Mutating a nanobody against an acyl carrier protein

The target was an acyl carrier protein from Micromonosporaceae, possibly one domain of a longer chain. The site was a mostly helical surface that included a short connecting loop and mixed acidic side chains with hydrophobic ones.

Target sequence: MSQLTIADLAELLRSTTGSGERVTDYGAFAQTEFAELGYDSLALLEAASRLQREHGVTLSDLEISELHTPGELLALVQSRTVGAA

Starting nanobody sequence: QVQLVESGGGSVQAGGSLRLSCAASGQLSSSASFGWFRQAPGKEREGVAALFTKFNIPYYADSVKGRFTVSLDNAKNTVYLQMNSLKPEDTALYYCAALNKAPYDPLAPSSYDYWGQGTQVTVSA

Backbone model:
Amino acid sequence: MSQLTIADLAELLRSTTGSGERVTDYGAFAQTEFAELGYDSLALLEAASRLQREHGVTLSDLEISELHTPGELLALVQSRTVGAA
Amino acid sequence: QVQLVESGGGSVQAGGSLRLSCAASGQLSSSASFGWFRQAPGKEREGVAALFTKFNIPYYADSVKGRFTVSLDNAKNTVYLQMNSLKPEDTALYYCAALNKAPYDPLAPSSYDYWGQGTQVTVSA
Repeated sequence: MSQLTIADLAELLRSTTGSGERVTDYGAFAQTEFAELGYDSLALLEAASRLQREHGVTLSDLEISELHTPGELLALVQSRTVGAA
Repeated sequence: QVQLVESGGGSVQAGGSLRLSCAASGQLSSSASFGWFRQAPGKEREGVAALFTKFNIPYYADSVKGRFTVSLDNAKNTVYLQMNSLKPEDTALYYCAALNKAPYDPLAPSSYDYWGQGTQVTVSA
């Protein structure tokens, strides 16, 4: 399994909430708070559940509560996935 | 605003070690990230190492893995780059960079908002 990218994470979040809007600026997306992107705690919990099931990444409740931006989520996920390395 | 002051540069023989320090001051969030970058004469600035402090996640360029270690002293707001087994090709001006969020691309210069003035590292053969 190749390492998750910001684009992979954007699609996972979008599919979890049913949003139809695609990200066109991944830099801005990664730095924008979840609340400003329209993702609430339920969306984050569902995304965490999918990450566990589909990629074997486990996030604690404390870690989820500390996540503010997609960039933070990506950093945490990549640190816990066994990438191609 | 965030201000960054690098120190610890100098001249060493190949195989030697140096520790660079980056003292950070100003408005740093608990989600801050730090990057170490270098620029050799006639080359583009390149990422060397980075640290996302919130979850203590380090990143390294392939050319320095196993030789360099990035770390943070929270009490002093100081990020370190321990450079071991130095090679002449490590000769460069080393910059500390910071961002008050997790970087989208931790080793890309464009990810970082704040920059130090740089400290010179020279490794002789």

Every structure and outcome here was computed, and none was measured. Residues are numbered sequentially along each chain, not by an antibody scheme.

In the starting model, the nanobody's S31, in CDR1, hydrogen-bonded to target E72. In CDR2, K54 formed a salt bridge with the same glutamate, while F52, F55 and I57 covered target L67, E72, A75, L76 and S79. In CDR3, K101 met target Q31, A102 lay against target G71 and E72, and Y104 rested on target I6, Y26, G27 and A30. Each mutant was made from, and compared with, the best nanobody so far, called the working design.

1. P106→Y came out behind in the prediction. The CDR3 proline had made no lasting contact with the target, and the mutant could not be placed reliably, so the contacts offered no explanation.

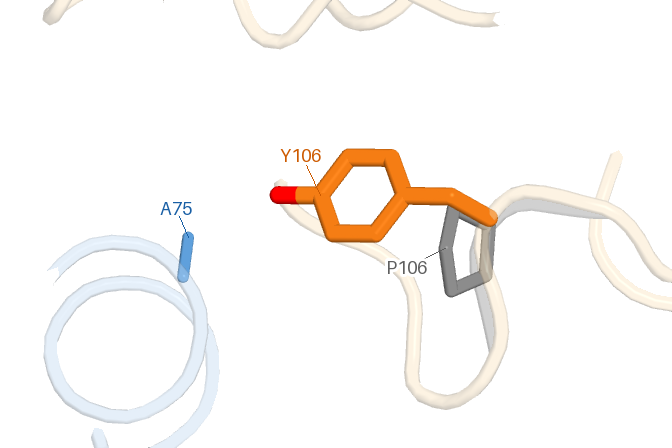
P106→Y near target A75, with the old side chain in gray, the new one in orange and the target in blue. Dashes in these pictures mark polar contacts in a single prediction; the text counts only contacts that most of the models share.

2. P58→R + K101→A + Y104→D made predicted binding much stronger. Position 58 stayed out of steady contact. A101 still touched target Q31 but lacked the lysine's hydrogen bond, while D104 kept target I6, Y26 and G27 and let go of A30. The nanobody's Y59 also reached target Q78. Smaller CDR3 side chains may have let the nanobody settle better, though this mutant alone could not apportion the credit. It became the working design.

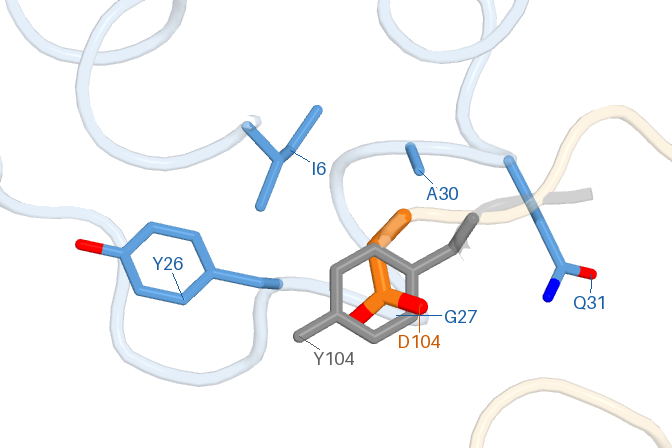
Y104→D beside target I6, Y26, G27, A30 and Q31.

3. F55→N + Y59→V + D104→L was far less likely to bind, by the model. F55 had covered target L67, E72 and L76, Y59 had met target Q78, and D104 had sat by target I6, Y26 and G27. No dependable binding geometry emerged, perhaps because separate parts of the interface were disturbed at once.

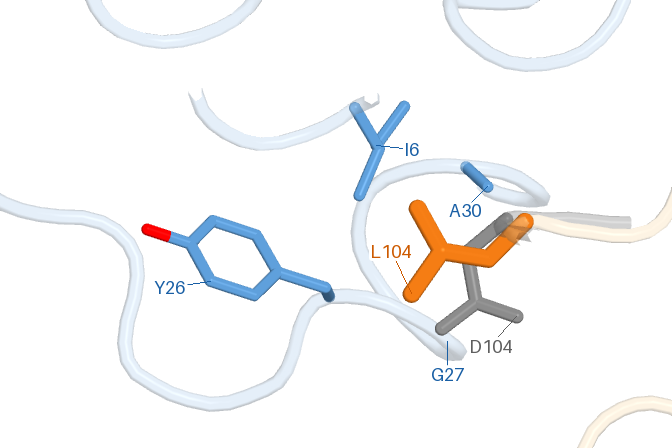
D104→L, overlaid on the working design's pose, with target I6, Y26, G27 and A30.

4. L99→V weakened predicted binding sharply. The leucine had touched target Q31, which the shorter valine no longer did. Y59 also lost target Q78, and D104 lost target Y26 and G27, suggesting that this small CDR3 change shifted how the nanobody sat.

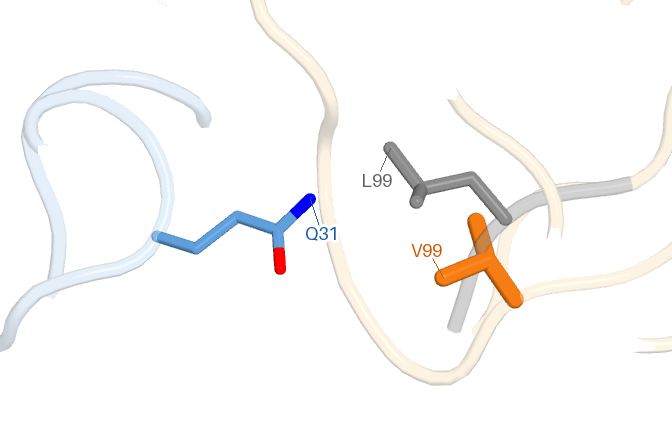
L99→V next to target Q31.

5. S31→R was expected to enhance affinity. The serine had by now only grazed target E72. Arginine formed a salt bridge with it, lay against target H68, and hydrogen-bonded to that histidine and the backbone of target E66. A long, positive side chain appeared to suit this acidic patch, even though the nanobody's K54 gave up its own bonds to the two glutamates. R31 joined the working design.

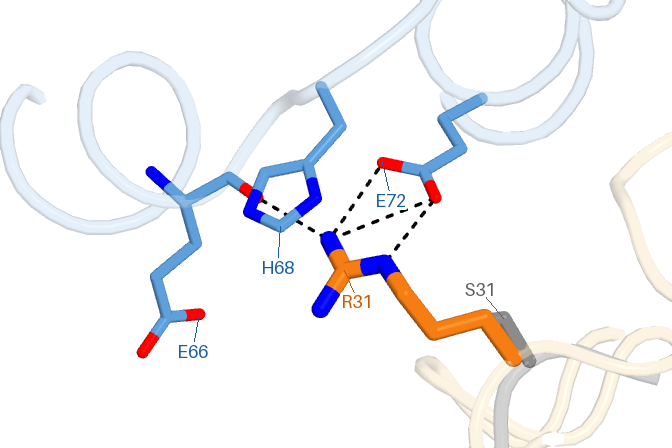
S31→R with target E66, H68 and E72.

6. I57→L + L99→F + P103→A fell far behind in the prediction. I57 had lain along target A75, L76 and S79, L99 had met target Q31, and P103 had brushed target A30, G71 and L74. The mutant had no reliable placement. Altered side-chain shapes or a looser CDR3 without its proline were plausible causes, but could not be separated.

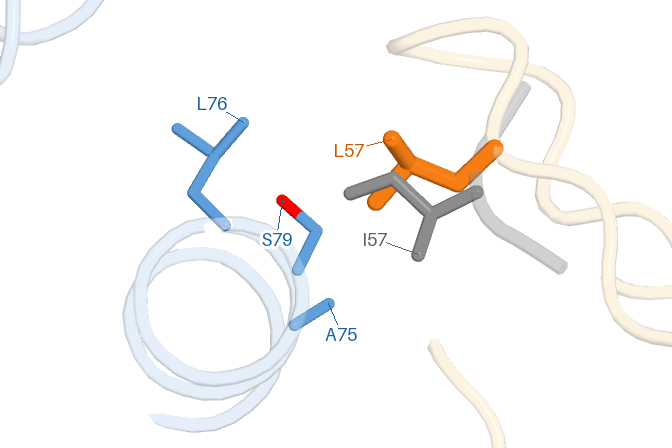
I57→L beside target A75, L76 and S79.

7. D104→Y, a return to the starting residue, made predicted binding much weaker. Tyrosine touched the same target I6, Y26 and G27, but lacked the hydrogen bond that aspartate made to the G27 backbone in this working design. K54 replaced R31 at the backbone of target E66, and L99 lost target Q31. This single change showed that aspartate mattered, possibly because a bulky ring seated the loop less well.

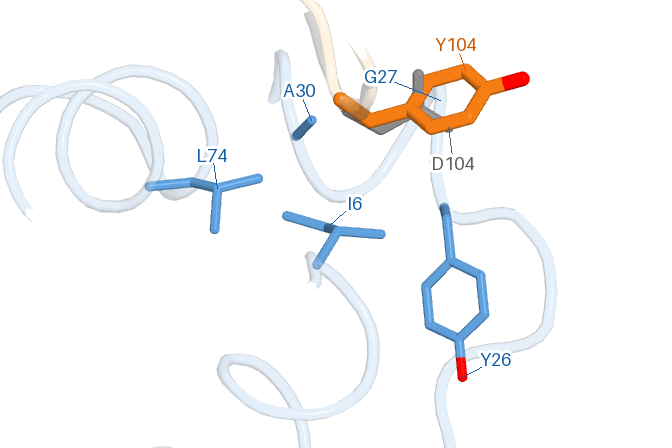
D104→Y among target I6, Y26, G27, A30 and L74.

8. F52→Y + F55→Y + A102→V was expected to reduce affinity greatly. F52 had rested on target E72 and A75, F55 on target E66, L67 and L76, and A102 on target G71 and E72. The model found no convincing arrangement for the mutant. Burying new hydroxyls or fitting a branched valine may have been costly.

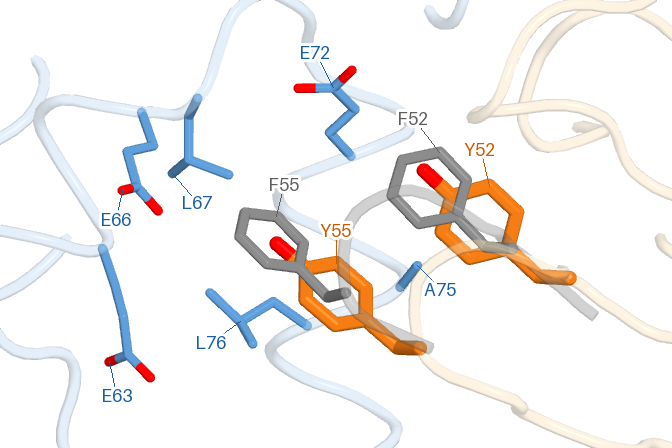
F52→Y and F55→Y with target E63, E66, L67, E72, A75 and L76.

9. R58→P + Y59→L + P106→Y came out ahead in the prediction. Where proline had only skimmed target Q78, Y106 lay over target L74 and A75 and hydrogen-bonded to the backbone of target G71. L59 kept target Q78 and added S79, which the restored P58 also brushed. These gains apparently outweighed lost contacts from I57 to target S79 and L99 to target Q31, along with D104's hydrogen bond. All three mutations were carried forward. P106→Y had fared worse in the starting nanobody, so its effect probably depended on the surrounding sequence.

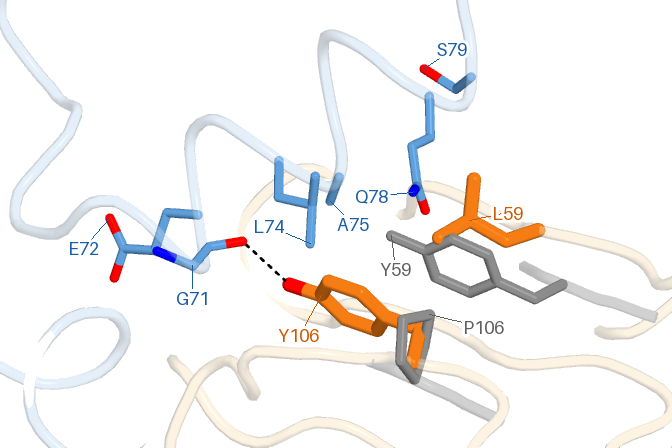
P106→Y and Y59→L with target G71, E72, L74, A75, Q78 and S79.

10. Y106→T left the nanobody much less likely to bind, by the model. Threonine found a hydrogen bond to target Q78 but lost the contacts with target G71, L74 and A75, and L59 slipped off target S79. Tyrosine's value seemed to lie in its reach, with a ring to cover hydrophobic surface and a hydroxyl at the tip.

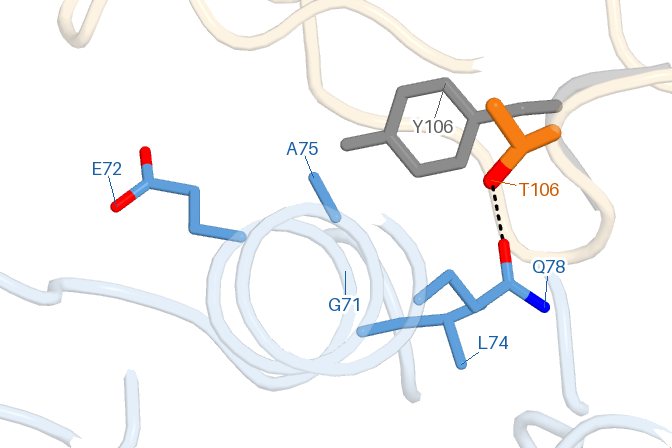
Y106→T near target G71, E72, L74, A75 and Q78.

11. With R31→D + D104→N + Y106→D, predicted binding was far weaker, and no trustworthy complex emerged. Aspartate at 31 would be expected to repel target E72, the arginine's former partner. The mutant also removed the ring over target L74 and A75 and the charge beside target G27, so the blame could not be assigned.

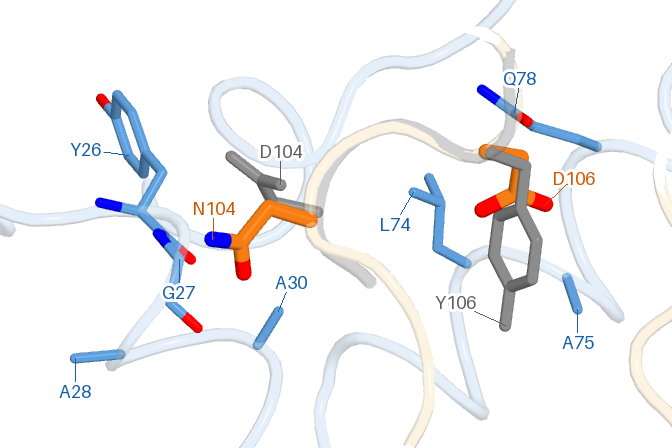
Y106→D and D104→N, overlaid on the working design's pose, with target Y26, G27, A28, A30, L74, A75 and Q78.

12. F52→V + F55→N + A101→Y finished far behind in the prediction. Both CDR2 rings, which had spanned target E66, L67, E72, A75 and L76, were gone, and a large side chain replaced the alanine at target Q31. Lost hydrophobic cover or crowding could have been responsible, but the mutant's position was too uncertain to tell.

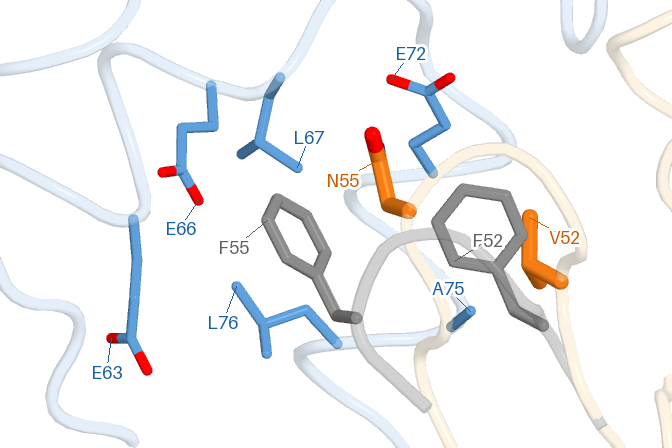
F52→V and F55→N with target E63, E66, L67, E72, A75 and L76.

13. R31→S + L59→Y + A101→G was expected to reduce affinity substantially. Serine scarcely reached target E72, and glycine scarcely reached target Q31. Y59 hydrogen-bonded to target Q78, but Y106 lost target G71 and L74. K54 returned to target E66 and E72, apparently without making up for these losses.

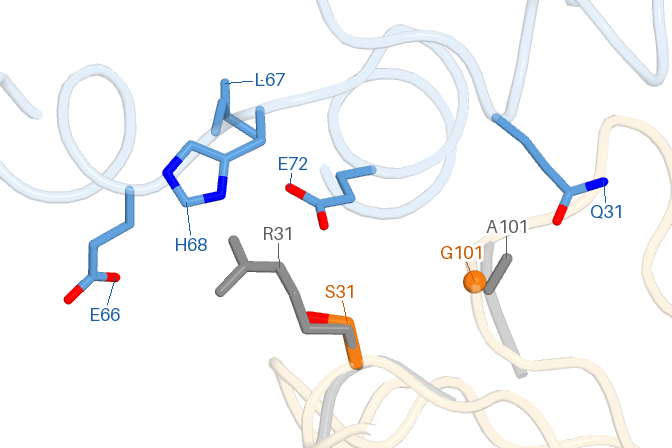
R31→S and A101→G with target Q31, E66, L67, H68 and E72.

14. L59→I left predicted binding about the same. Isoleucine touched target A75 instead of Q78 and S79, and F55 gained target E63. The swap between similar aliphatic side chains looked like an even trade, and the working design kept leucine.

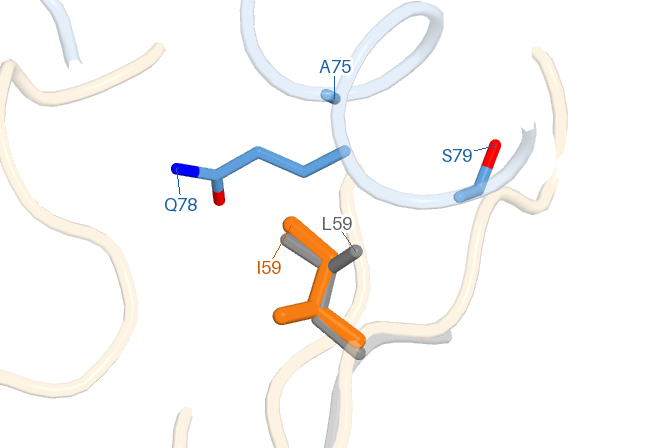
L59→I beside target A75, Q78 and S79.

15. A102→N made binding far less likely, by the model. Alanine had fitted against target G71 and E72. Asparagine kept the former, lost the latter and hydrogen-bonded to target T69, while R31 ceded the backbone of target E66 to K54. The larger polar group probably disturbed a close fit.

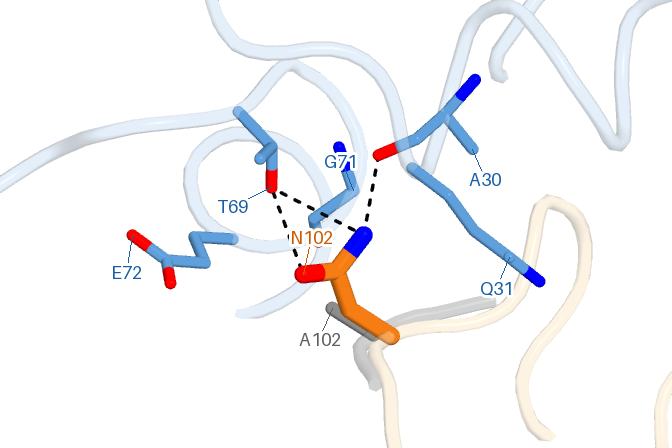
A102→N among target A30, Q31, T69, G71 and E72.

16. A102→T weakened predicted binding. Threonine retained target G71 and E72 and added hydrogen bonds to target T69 and the backbone of target A30. However, K54 again took over from R31 at target E66, and R31 no longer lay against target H68. As with asparagine, extra bulk seemed to cost more than new hydrogen bonds returned.

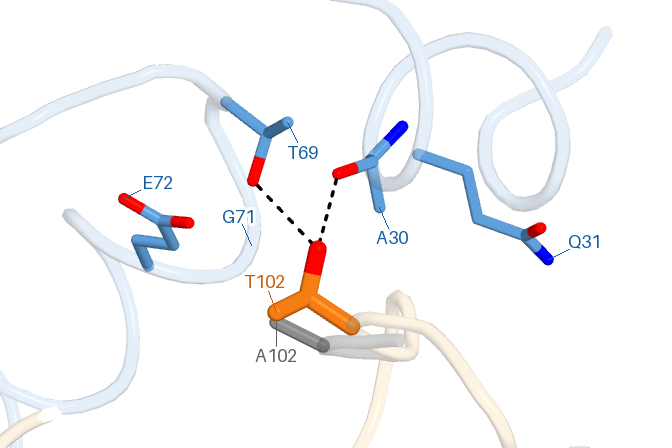
A102→T among target A30, Q31, T69, G71 and E72.

17. F55→W came out roughly level in the prediction. Tryptophan preserved the contacts with target E66, L67 and L76, reached target E72 and added a hydrogen bond to target E66. The patch appeared to accept a larger ring without rewarding it, so phenylalanine stayed.

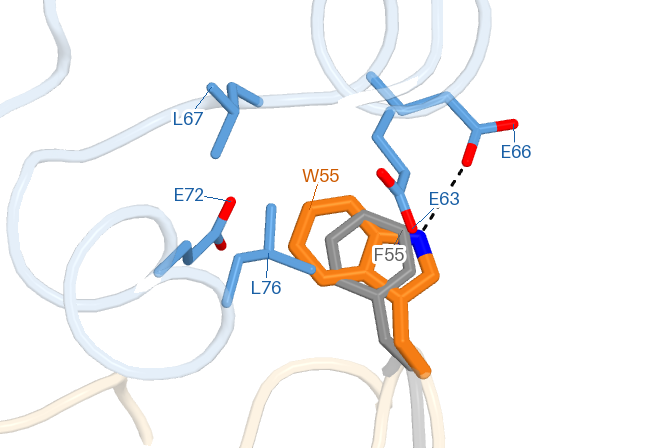
F55→W with target E63, E66, L67, E72 and L76.

The best design overall was mutant 9, which differed from the start by S31→R + Y59→L + K101→A + Y104→D + P106→Y. Its predicted binding was much stronger than the starting nanobody's, and its interface was modelled with confidence.

Final sequence: QVQLVESGGGSVQAGGSLRLSCAASGQLSSRASFGWFRQAPGKEREGVAALFTKFNIPLYADSVKGRFTVSLDNAKNTVYLQMNSLKPEDTALYYCAALNAAPDDYLAPSSYDYWGQGTQVTVSA

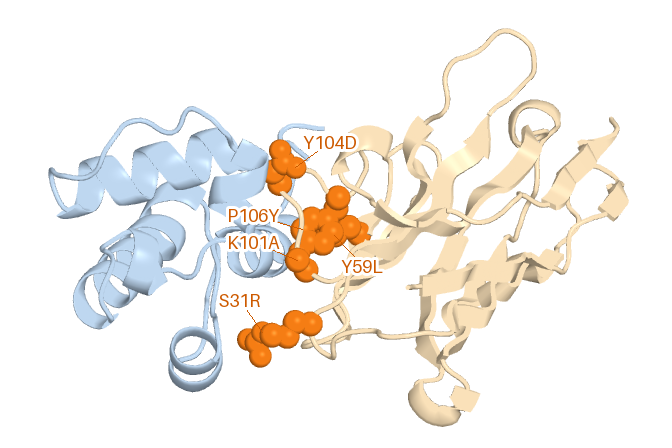
The whole final complex, with the target in pale blue, the nanobody in pale orange and the side chains that differ from the start as orange spheres.

For this target, the predictions favored an interface shared among all three CDRs. Single mutations supported arginine at nanobody position 31, facing target E66, H68 and E72; aspartate over tyrosine at 104, beside target I6, Y26 and G27; and a small alanine at 102, against target G71 and E72. With the other mutations in place, they also supported tyrosine at 106, reaching target G71, L74 and A75.

The favored CDR2 was hydrophobic, with F52, F55, I57 and L59 spread along the target from E66 to S79. Tryptophan at 55 and isoleucine at 59 did about as well. Alanine at 101 served against target Q31, although it was never tested alone.

The predictions disfavored larger polar residues at 102, threonine at 106, valine at 99, and the combinations that stripped CDR2 of its rings or removed R31. Added hydrogen bonds did not reliably improve predicted binding, so each mutation was best judged together with what its neighbors gained or lost.